The chemical problem at this site on the ribosomal silencing factor RsfS from Ichthyocystis is that oily and charged groups sit side by side. Aromatic and aliphatic side chains from strands, helices and loops are interspersed with carboxylates, so an antibody Fv has to cover the first kind without burying the second unpaired. Every structure and outcome here comes from computation, not from an assay.

Target sequence: MDDLLHQLIINTLETHKAQDVVFLDTSSFSTIFDSMIVASVGNPRHVQALGRYLVEALRKDKYQIVGVEGEGDGNWILIDAGVTIIHIMLTEVREYYAIEELWNKSPGSSRK

Starting Fv: VH: EVQLQESGAELMKPGASVKISCKATGYTFTDYYMEWIKQRPGHSLEWIGEIDPKKGYTYYNEKVKGKVTFTADASSNTAYMQLSSLTSEDSAVYYCARNKLGDSYWGQGTTLTVSS VL: DIELTQSPATLSVTPGDSVSLSCRASQSVVYLLHWYQQKSHESPRLLIKYIDELASGIPSRFSGSGSGTDFTLSINSVETEDFGVYFCQQAIPGRRTFGGGTKLDIK

Backbone model:
């Protein structure tokens, strides 16, 4: 729903060399958030840097950041921007957990 | 049937090292990470870390870095956790577990007692 | 790091009572919040995944709810097999954290 927010997130991730950026419309499946954006990079320092760049970009444009999880380890960072959830993951961690499969189903399906 | 079988109880002296094993059956061992969890008597569960048995990548809780080492042997479908420089704070039940996307399988637990 | 505070520490009930167990996080948790049950002399068992989804084989008397920092496990009409300890868990890799647990005792 918030196209400006989604564009900011995706542009920031792509500008900073995130790979395989995926947008998921979760509004039909979740009562907690409306969209999810998933991206991956090849090493832990890059994961951490991308998290910092995204937090900085969101704050600069006055978007609320409700929370950030996982920032210290460089394996998987989760950023809660309210209606949009962002996952930044090591490529191998993303491949293993495959979390977008929880949300990327036929219309009318739900994780629930 | 997925089963995780841990090695038997250990009684150790302070300063020693111990290696706990977790043998996996019922699935392709190298396709799933193996987690390790600590539970001291009267305390909550504490996540120690996990290992990718295919590639050997390890992910440790920062609080236990330097205390534990994970290894895995694909030929025997067995994961290992070594604890070093044992203290009484290491006395606990240690679980191996395979928890992924709502699948949850736990070993029976290995009791470690460290006493002087 | 996230801290999870469970309350009450112990809850004594009679079978048939309905109860709610609280898990409060020190910062917002999005959806990687699970509940485990541990009965006496057993390994933990996954009960609720992703806040409100029942794990396979879990009776419908169990339910989960919440968002942000406040999460609840509810048991509608407690049965004798439900006594034990309940843990909430924030499950992001590398930062997995368990709450302190709530012991559900028979009154």

Numbering is sequential along each chain. Antibody residues always carry VH or VL, and all others belong to the target. At the start, the VL loops lie against the strands around Glu69, Trp76 and His87, while VH meets the helical Tyr96 and Tyr97. Each step is made on the incumbent, the best design so far, and compared with it.

The first step combines VL Asp52→Glu, VL Ile92→Gln and VL Pro93→Asp. The aspartate has no stable contact, the isoleucine lies against Glu69 and Trp76, and the proline against Trp76 and Tyr97. The variant ranks far lower, with no reliable pose. Putting polar groups against aromatic rings, with a new acid near Glu69, is a plausible cause.

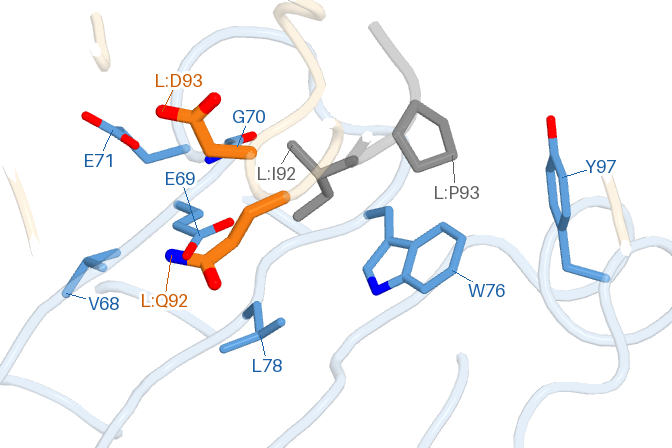
VL Ile92→Gln and VL Pro93→Asp overlaid on the incumbent's pose near Glu69, Trp76 and Tyr97, with old side chains gray, new ones orange and target residues blue. Only one of the repeated predictions is pictured each time, with dashes for its possible hydrogen bonds; some don't hold up in repeat predictions, and the text doesn't count them.

Next come VL Lys49→Trp, VL Pro93→Arg and VL Gly94→Tyr. The lysine makes no lasting contact, the proline rests on Trp76 and Tyr97, and the glycine grazes Asp73. This ranks far lower too, and its placement is uncertain. Two bulky residues replacing a proline-glycine pair could reshape CDR-L3, though the framework tryptophan may also contribute.

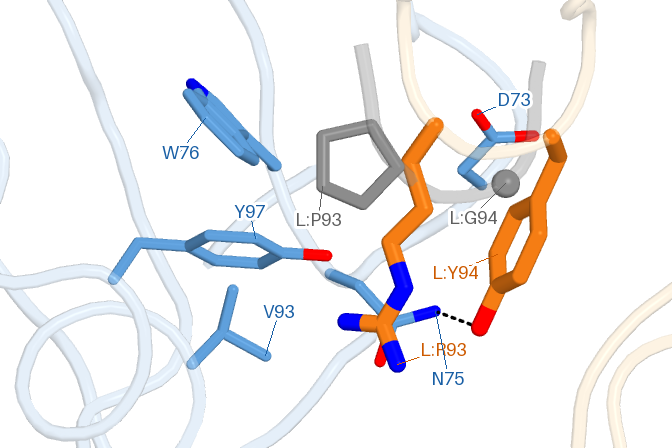
VL Pro93→Arg and VL Gly94→Tyr near Asp73, Trp76 and Tyr97.

Step three makes VH Tyr33→Val, VL Tyr31→Asn and VL Arg95→Thr. The VH tyrosine packs against Tyr96 and forms a backbone hydrogen bond with it. The VL tyrosine contacts Phe33, Met36, His87 and Trp103 and hydrogen-bonds to His87, while the arginine leans on Asp73. The set is predicted to destabilize the complex severely. No dependable pose emerges, perhaps because two interface rings disappear together.

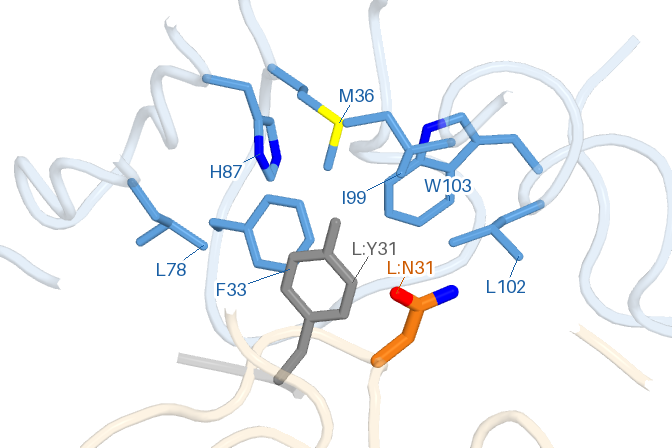
VL Tyr31→Asn among Phe33, Met36, His87 and Trp103.

VL Tyr31→Phe, on its own, removes just the hydroxyl from the ring that bonds to His87. The design ranks lower. The phenylalanine sits against Met36, Leu102 and Trp103 but leaves Phe33 and His87, and the pose shifts, costing VL Val30 its backbone bond to Glu69. The hydroxyl probably helps position the ring in this hydrophobic patch.

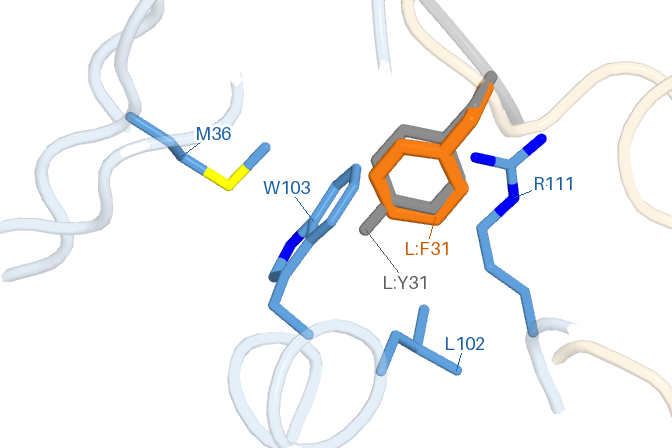
VL Tyr31→Phe near Met36, Leu102 and Trp103, with the incumbent overlaid on the variant's pose.

VH Tyr33→Phe makes the same chemical change at the residue lying on Tyr96. The ranking is essentially unchanged, and the incumbent stays. Phenylalanine keeps the backbone hydrogen bond and contacts both Tyr96 and Tyr97, so this hydroxyl appears dispensable.

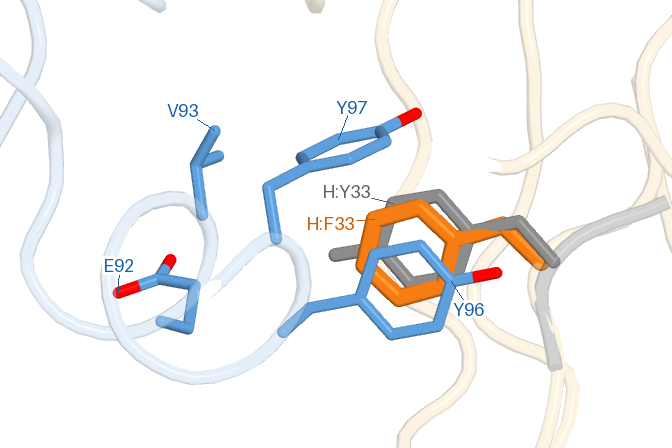
VH Tyr33→Phe beside Tyr96 and Tyr97.

Step six joins VH Tyr33→Val with VL Val30→Asn and VL Gln90→His. The tyrosine covers Tyr96, and the glutamine hydrogen-bonds to Glu69. The original valine touches Phe33, Leu78, Asp80 and Ile85 and has a backbone bond to Glu69. The result ranks far lower. VH Val33 keeps its backbone bond but loses the packing, VL Asn30 bonds to Asp80 while still against Phe33 and Ile85, and VL His90 only rests on Glu69. New hydrogen bonds, including some gained elsewhere, seem not to repay the lost bonds and nonpolar contact.

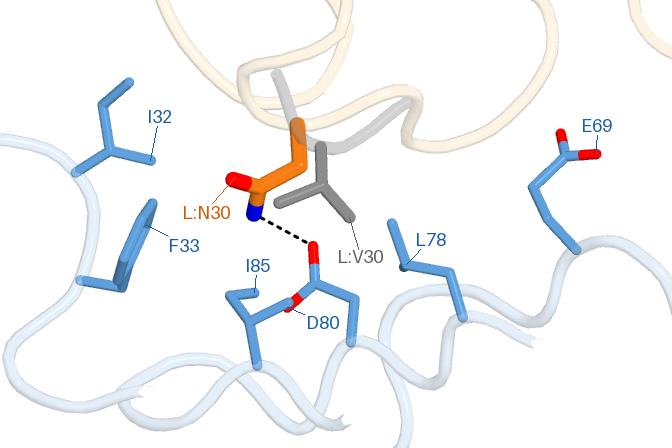
VL Val30→Asn among Phe33, Leu78, Asp80 and Ile85.

VH Tyr33→Phe returns alongside VL Asp52→Leu and VL Pro93→Lys, replacing the ring on Tyr96, an aspartate with no regular partner, and the proline on Trp76 and Tyr97. Strong destabilization is predicted, and no pose can be trusted. Since the phenylalanine is neutral alone, suspicion falls on the VL changes, particularly the loss of proline.

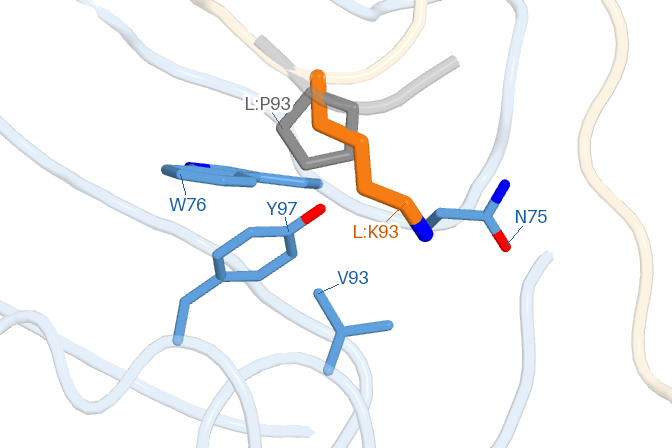
VL Pro93→Lys near Trp76 and Tyr97.

Step eight introduces VH Tyr59→Arg, VL Gln27→Arg and VL Gly94→Leu. The tyrosine lies on Val93, while the glutamine and glycine only brush Val68 and Asp73, respectively. This variant ranks higher and becomes the incumbent. VH Arg59 forms a salt bridge with Asp73, VL Arg27 forms one with Glu69, and VL Leu94 packs against Asn75, Trp76 and Tyr97. VH Glu50 loses its bond to Tyr97. Pairing acids and covering aromatic surface both make chemical sense, but no single substitution can take the credit.

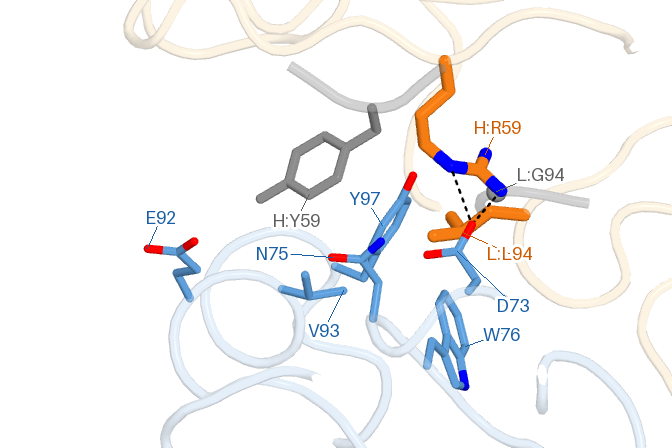
VH Tyr59→Arg and VL Gly94→Leu around Asp73, Asn75, Trp76 and Tyr97.

On that background come VH Arg59→Leu, VL Tyr50→Phe and VL Ile92→Pro, whose old residues bridge to Asp73, lie on Leu102 and contact Glu69, respectively. The variant ranks about level and is not kept. VH Leu59 has no stable contact, VL Phe50 meets Trp103, and VL Pro92 hardly reaches Glu69. VL Arg27 also loses its bridge, while VL Val30 regains a backbone bond to Glu69. Either the two salt bridges are modest contributors or other changes compensate.

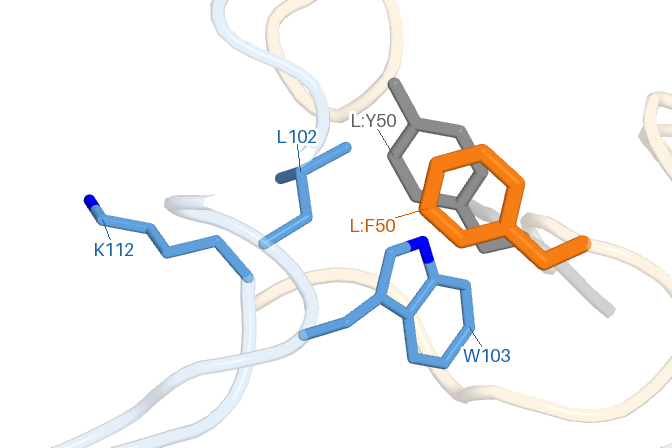
VL Tyr50→Phe near Leu102 and Trp103.

Step ten uses VH Tyr33→Phe, VH Leu101→Ser and VL Tyr50→Ala. The VH tyrosine covers Tyr96 and Tyr97, the leucine touches Tyr97 and Ile99, and the VL tyrosine touches Leu102. The ranking falls sharply. VH Phe33 preserves its contacts, whereas VH Ser101 bonds to the Tyr97 backbone and VL Ala50 makes a backbone bond with Arg111. Shrinking those two side chains likely uncovers the hydrophobic helical surface.

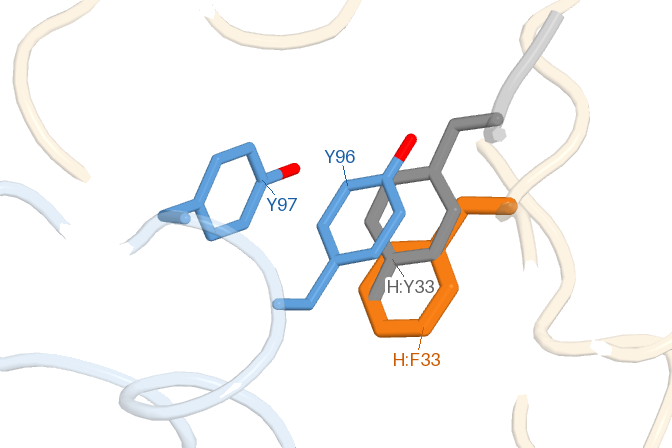
VH Tyr33→Phe against Tyr96 and Tyr97.

VL Arg27→Tyr, VL Val30→Phe and VL Tyr31→Asn all fall in CDR-L1. They replace the bridge to Glu69, the valine on Phe33, Asp80 and Ile85, and the ring between Phe33, Met36, His87 and Trp103. The design ranks far lower. It adopts a different pose, with VL Tyr27 skimming Ile32, Val66 and Asp80, VL Phe30 on Thr26, Phe29 and Phe33, and VL Asn31 at Lys105. Enlarging one residue while shrinking its neighbor may spoil the loop's fit.

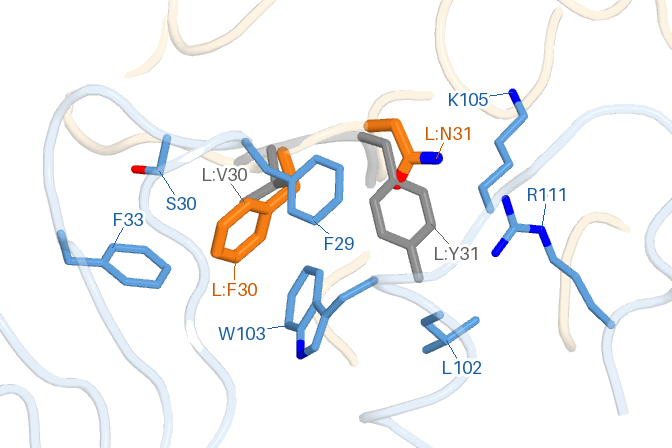
VL Val30→Phe and VL Tyr31→Asn near Phe29, Phe33 and Lys105, with the incumbent overlaid on the variant's pose.

The same loop next receives VL Ser28→Arg, VL Val30→Pro and VL Leu32→Phe. The serine hydrogen-bonds to Asp80, the valine contacts Phe33, Asp80 and Ile85, and the leucine just reaches Leu78. Together they are predicted to stabilize the complex, and all three carry forward. VL Arg28 bridges to Asp80, bonds to the backbones of Ile32 and Gly82, and lies along both and Val66. VL Pro30 sits on Phe33 and Ile85, and VL Phe32 on Leu102. Proline may stiffen the loop while staying compact and nonpolar, though this step cannot separate the effects.

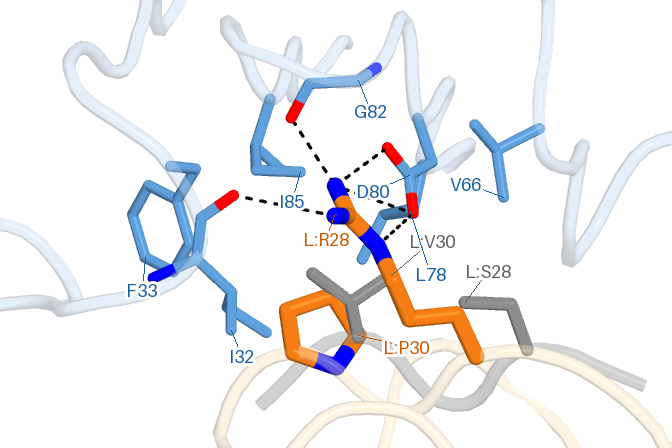
VL Ser28→Arg and VL Val30→Pro near Ile32, Phe33, Asp80, Gly82 and Ile85.

Step thirteen makes VH Glu50→Asp, VH Lys100→Gln and VL Pro93→Met. The glutamate grazes Tyr97, the lysine lies along Tyr96 and bonds to its backbone, and the proline now contacts Glu69, Trp76 and Leu78. The variant ranks far lower and has no convincing pose. Losing the lysine's grip, the proline's rigidity or both could explain it.

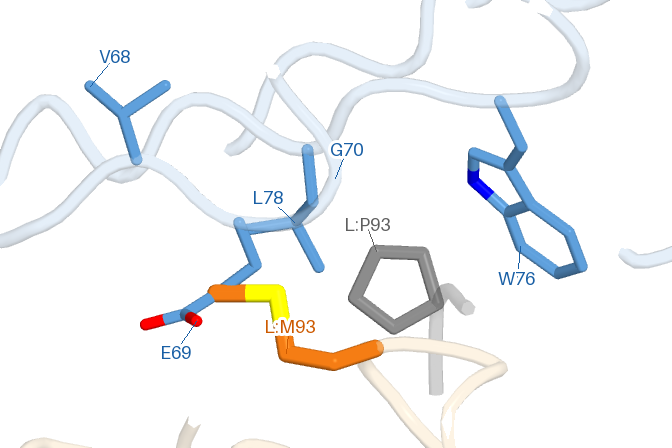
VL Pro93→Met overlaid on the incumbent's pose near Glu69, Trp76 and Leu78.

VH Glu50→Met, VH Arg59→Asn and VL Pro93→Leu follow. The glutamate is marginal at Tyr97, as the arginine now is at Asp73 and Asn75, and the proline lies on Glu69, Trp76 and Leu78. This one ranks lower. VH Met50 finds no stable partner, VH Asn59 stays peripheral, and VL Leu93 keeps Glu69 and Trp76 but loses Leu78. With even a hydrophobic replacement accompanying a decline, proline's shape may matter, although it is never changed alone.

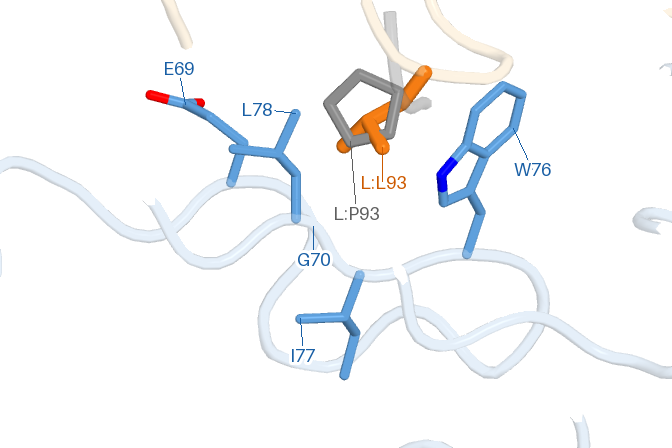
VL Pro93→Leu beside Glu69, Trp76 and Leu78.

VL Arg28→Ser reverts the residue that bridges to Asp80 and contacts Ile32, Val66 and Gly82. The ranking barely moves, so arginine stays. Serine makes only a hydrogen bond to Asp80, suggesting that the arginine's elaborate network adds little. VL Tyr31 also loses its bond to His87 here, so that bond alone may not explain the earlier preference for tyrosine.

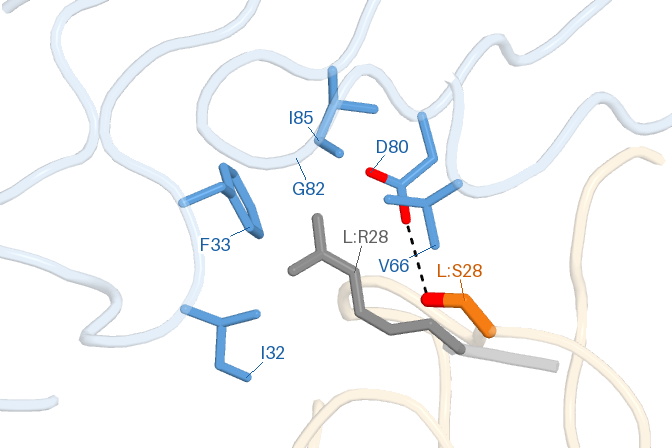
VL Arg28→Ser near Ile32, Val66, Asp80 and Gly82.

VH Lys55→Arg changes a residue in faint contact with Glu92. The variant ranks alongside the incumbent and is set aside. Arginine is equally peripheral, and the charge is the same, which probably accounts for the tie.

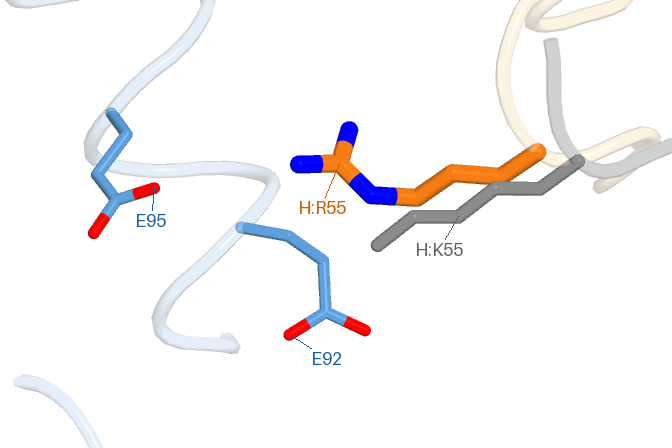
VH Lys55→Arg near Glu92 and Glu95.

VL Phe32→Leu reverts the ring lying on Leu102. It ranks higher, giving a new incumbent. The leucine has no stable target contact, but VL Tyr31 resumes packing on His87 and VH Lys100 on Tyr97. The smaller side chain may let those residues settle. Together with the serine reversion, this points to VL Pro30 as the likeliest source of step twelve's gain.

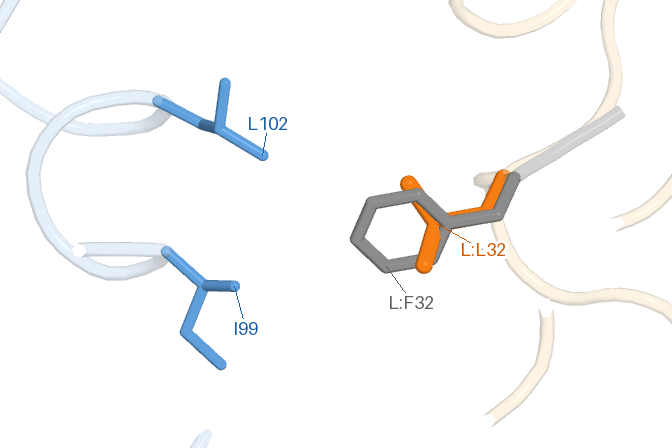
VL Phe32→Leu near Ile99 and Leu102.

Step eighteen combines VH Tyr32→Ile, VH Lys55→Ser and VL Arg96→Leu. The tyrosine and lysine only brush Tyr96 and Glu92, respectively, and the arginine hydrogen-bonds to Tyr97. There is no clear change in rank, and the incumbent stands. VH Ile32 stays marginal, the other two make no lasting contact, and VH Tyr57 gains a bond to Asn75. The bond to Tyr97 looks replaceable.

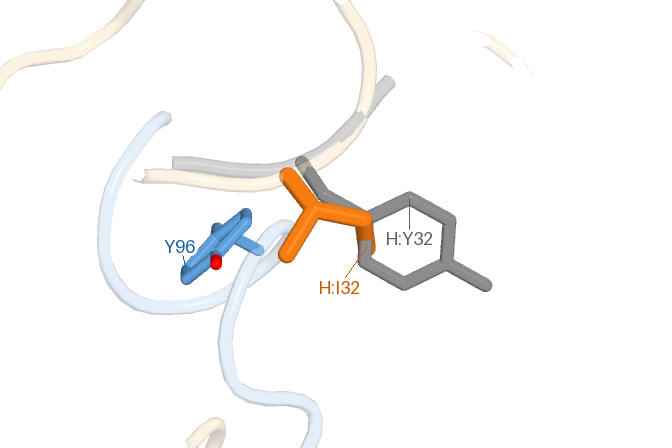
VH Tyr32→Ile beside Tyr96.

The best design overall comes from step seventeen. It carries VH Tyr59→Arg, VL Gln27→Arg, VL Ser28→Arg, VL Val30→Pro and VL Gly94→Leu, and ranks far higher than the start, with a confidently predicted interface.

Final Fv: VH: EVQLQESGAELMKPGASVKISCKATGYTFTDYYMEWIKQRPGHSLEWIGEIDPKKGYTRYNEKVKGKVTFTADASSNTAYMQLSSLTSEDSAVYYCARNKLGDSYWGQGTTLTVSS VL: DIELTQSPATLSVTPGDSVSLSCRASRRVPYLLHWYQQKSHESPRLLIKYIDELASGIPSRFSGSGSGTDFTLSINSVETEDFGVYFCQQAIPLRRTFGGGTKLDIK

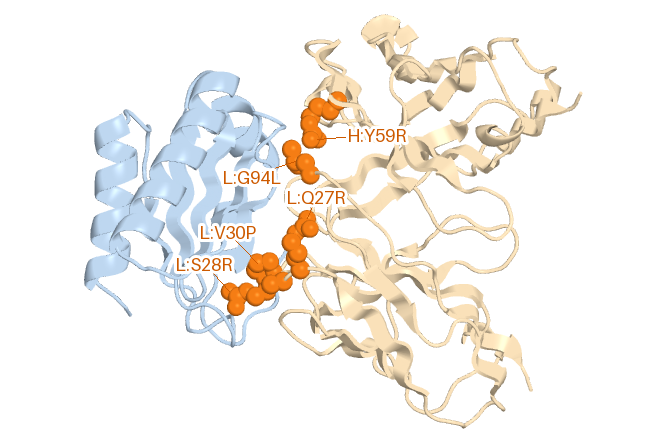
The whole final complex, with the target pale blue, the binder pale orange and side chains that differ from the start as orange spheres.

For this target, the predictions favor close nonpolar coverage with polar partners around it. The clearest preference is tyrosine at VL 31, among Phe33, Met36, His87, Leu102 and Trp103. Beside it, Phe33 and Ile85 suit a compact nonpolar residue at VL 30, with proline in the best design, and leucine beats phenylalanine at VL 32. Trp76 and its neighbors are best served by VL Pro93 and VL Leu94. The helical surface from Tyr96 to Leu102 favors an aromatic ring at VH 33, with or without a hydroxyl, supported by VH Lys100, VH Leu101 and a ring at VL 50.

Arginines at VL 27, VL 28 and VH 59 complement Glu69, Asp80 and Asp73, but each bridge can be lost with little predicted cost. The changes to avoid, judging mostly from combined substitutions, are replacing VL Pro93, putting asparagine or a bulky ring at VL 30, and trading large packing side chains for small or polar ones, even when a new hydrogen bond comes with the trade.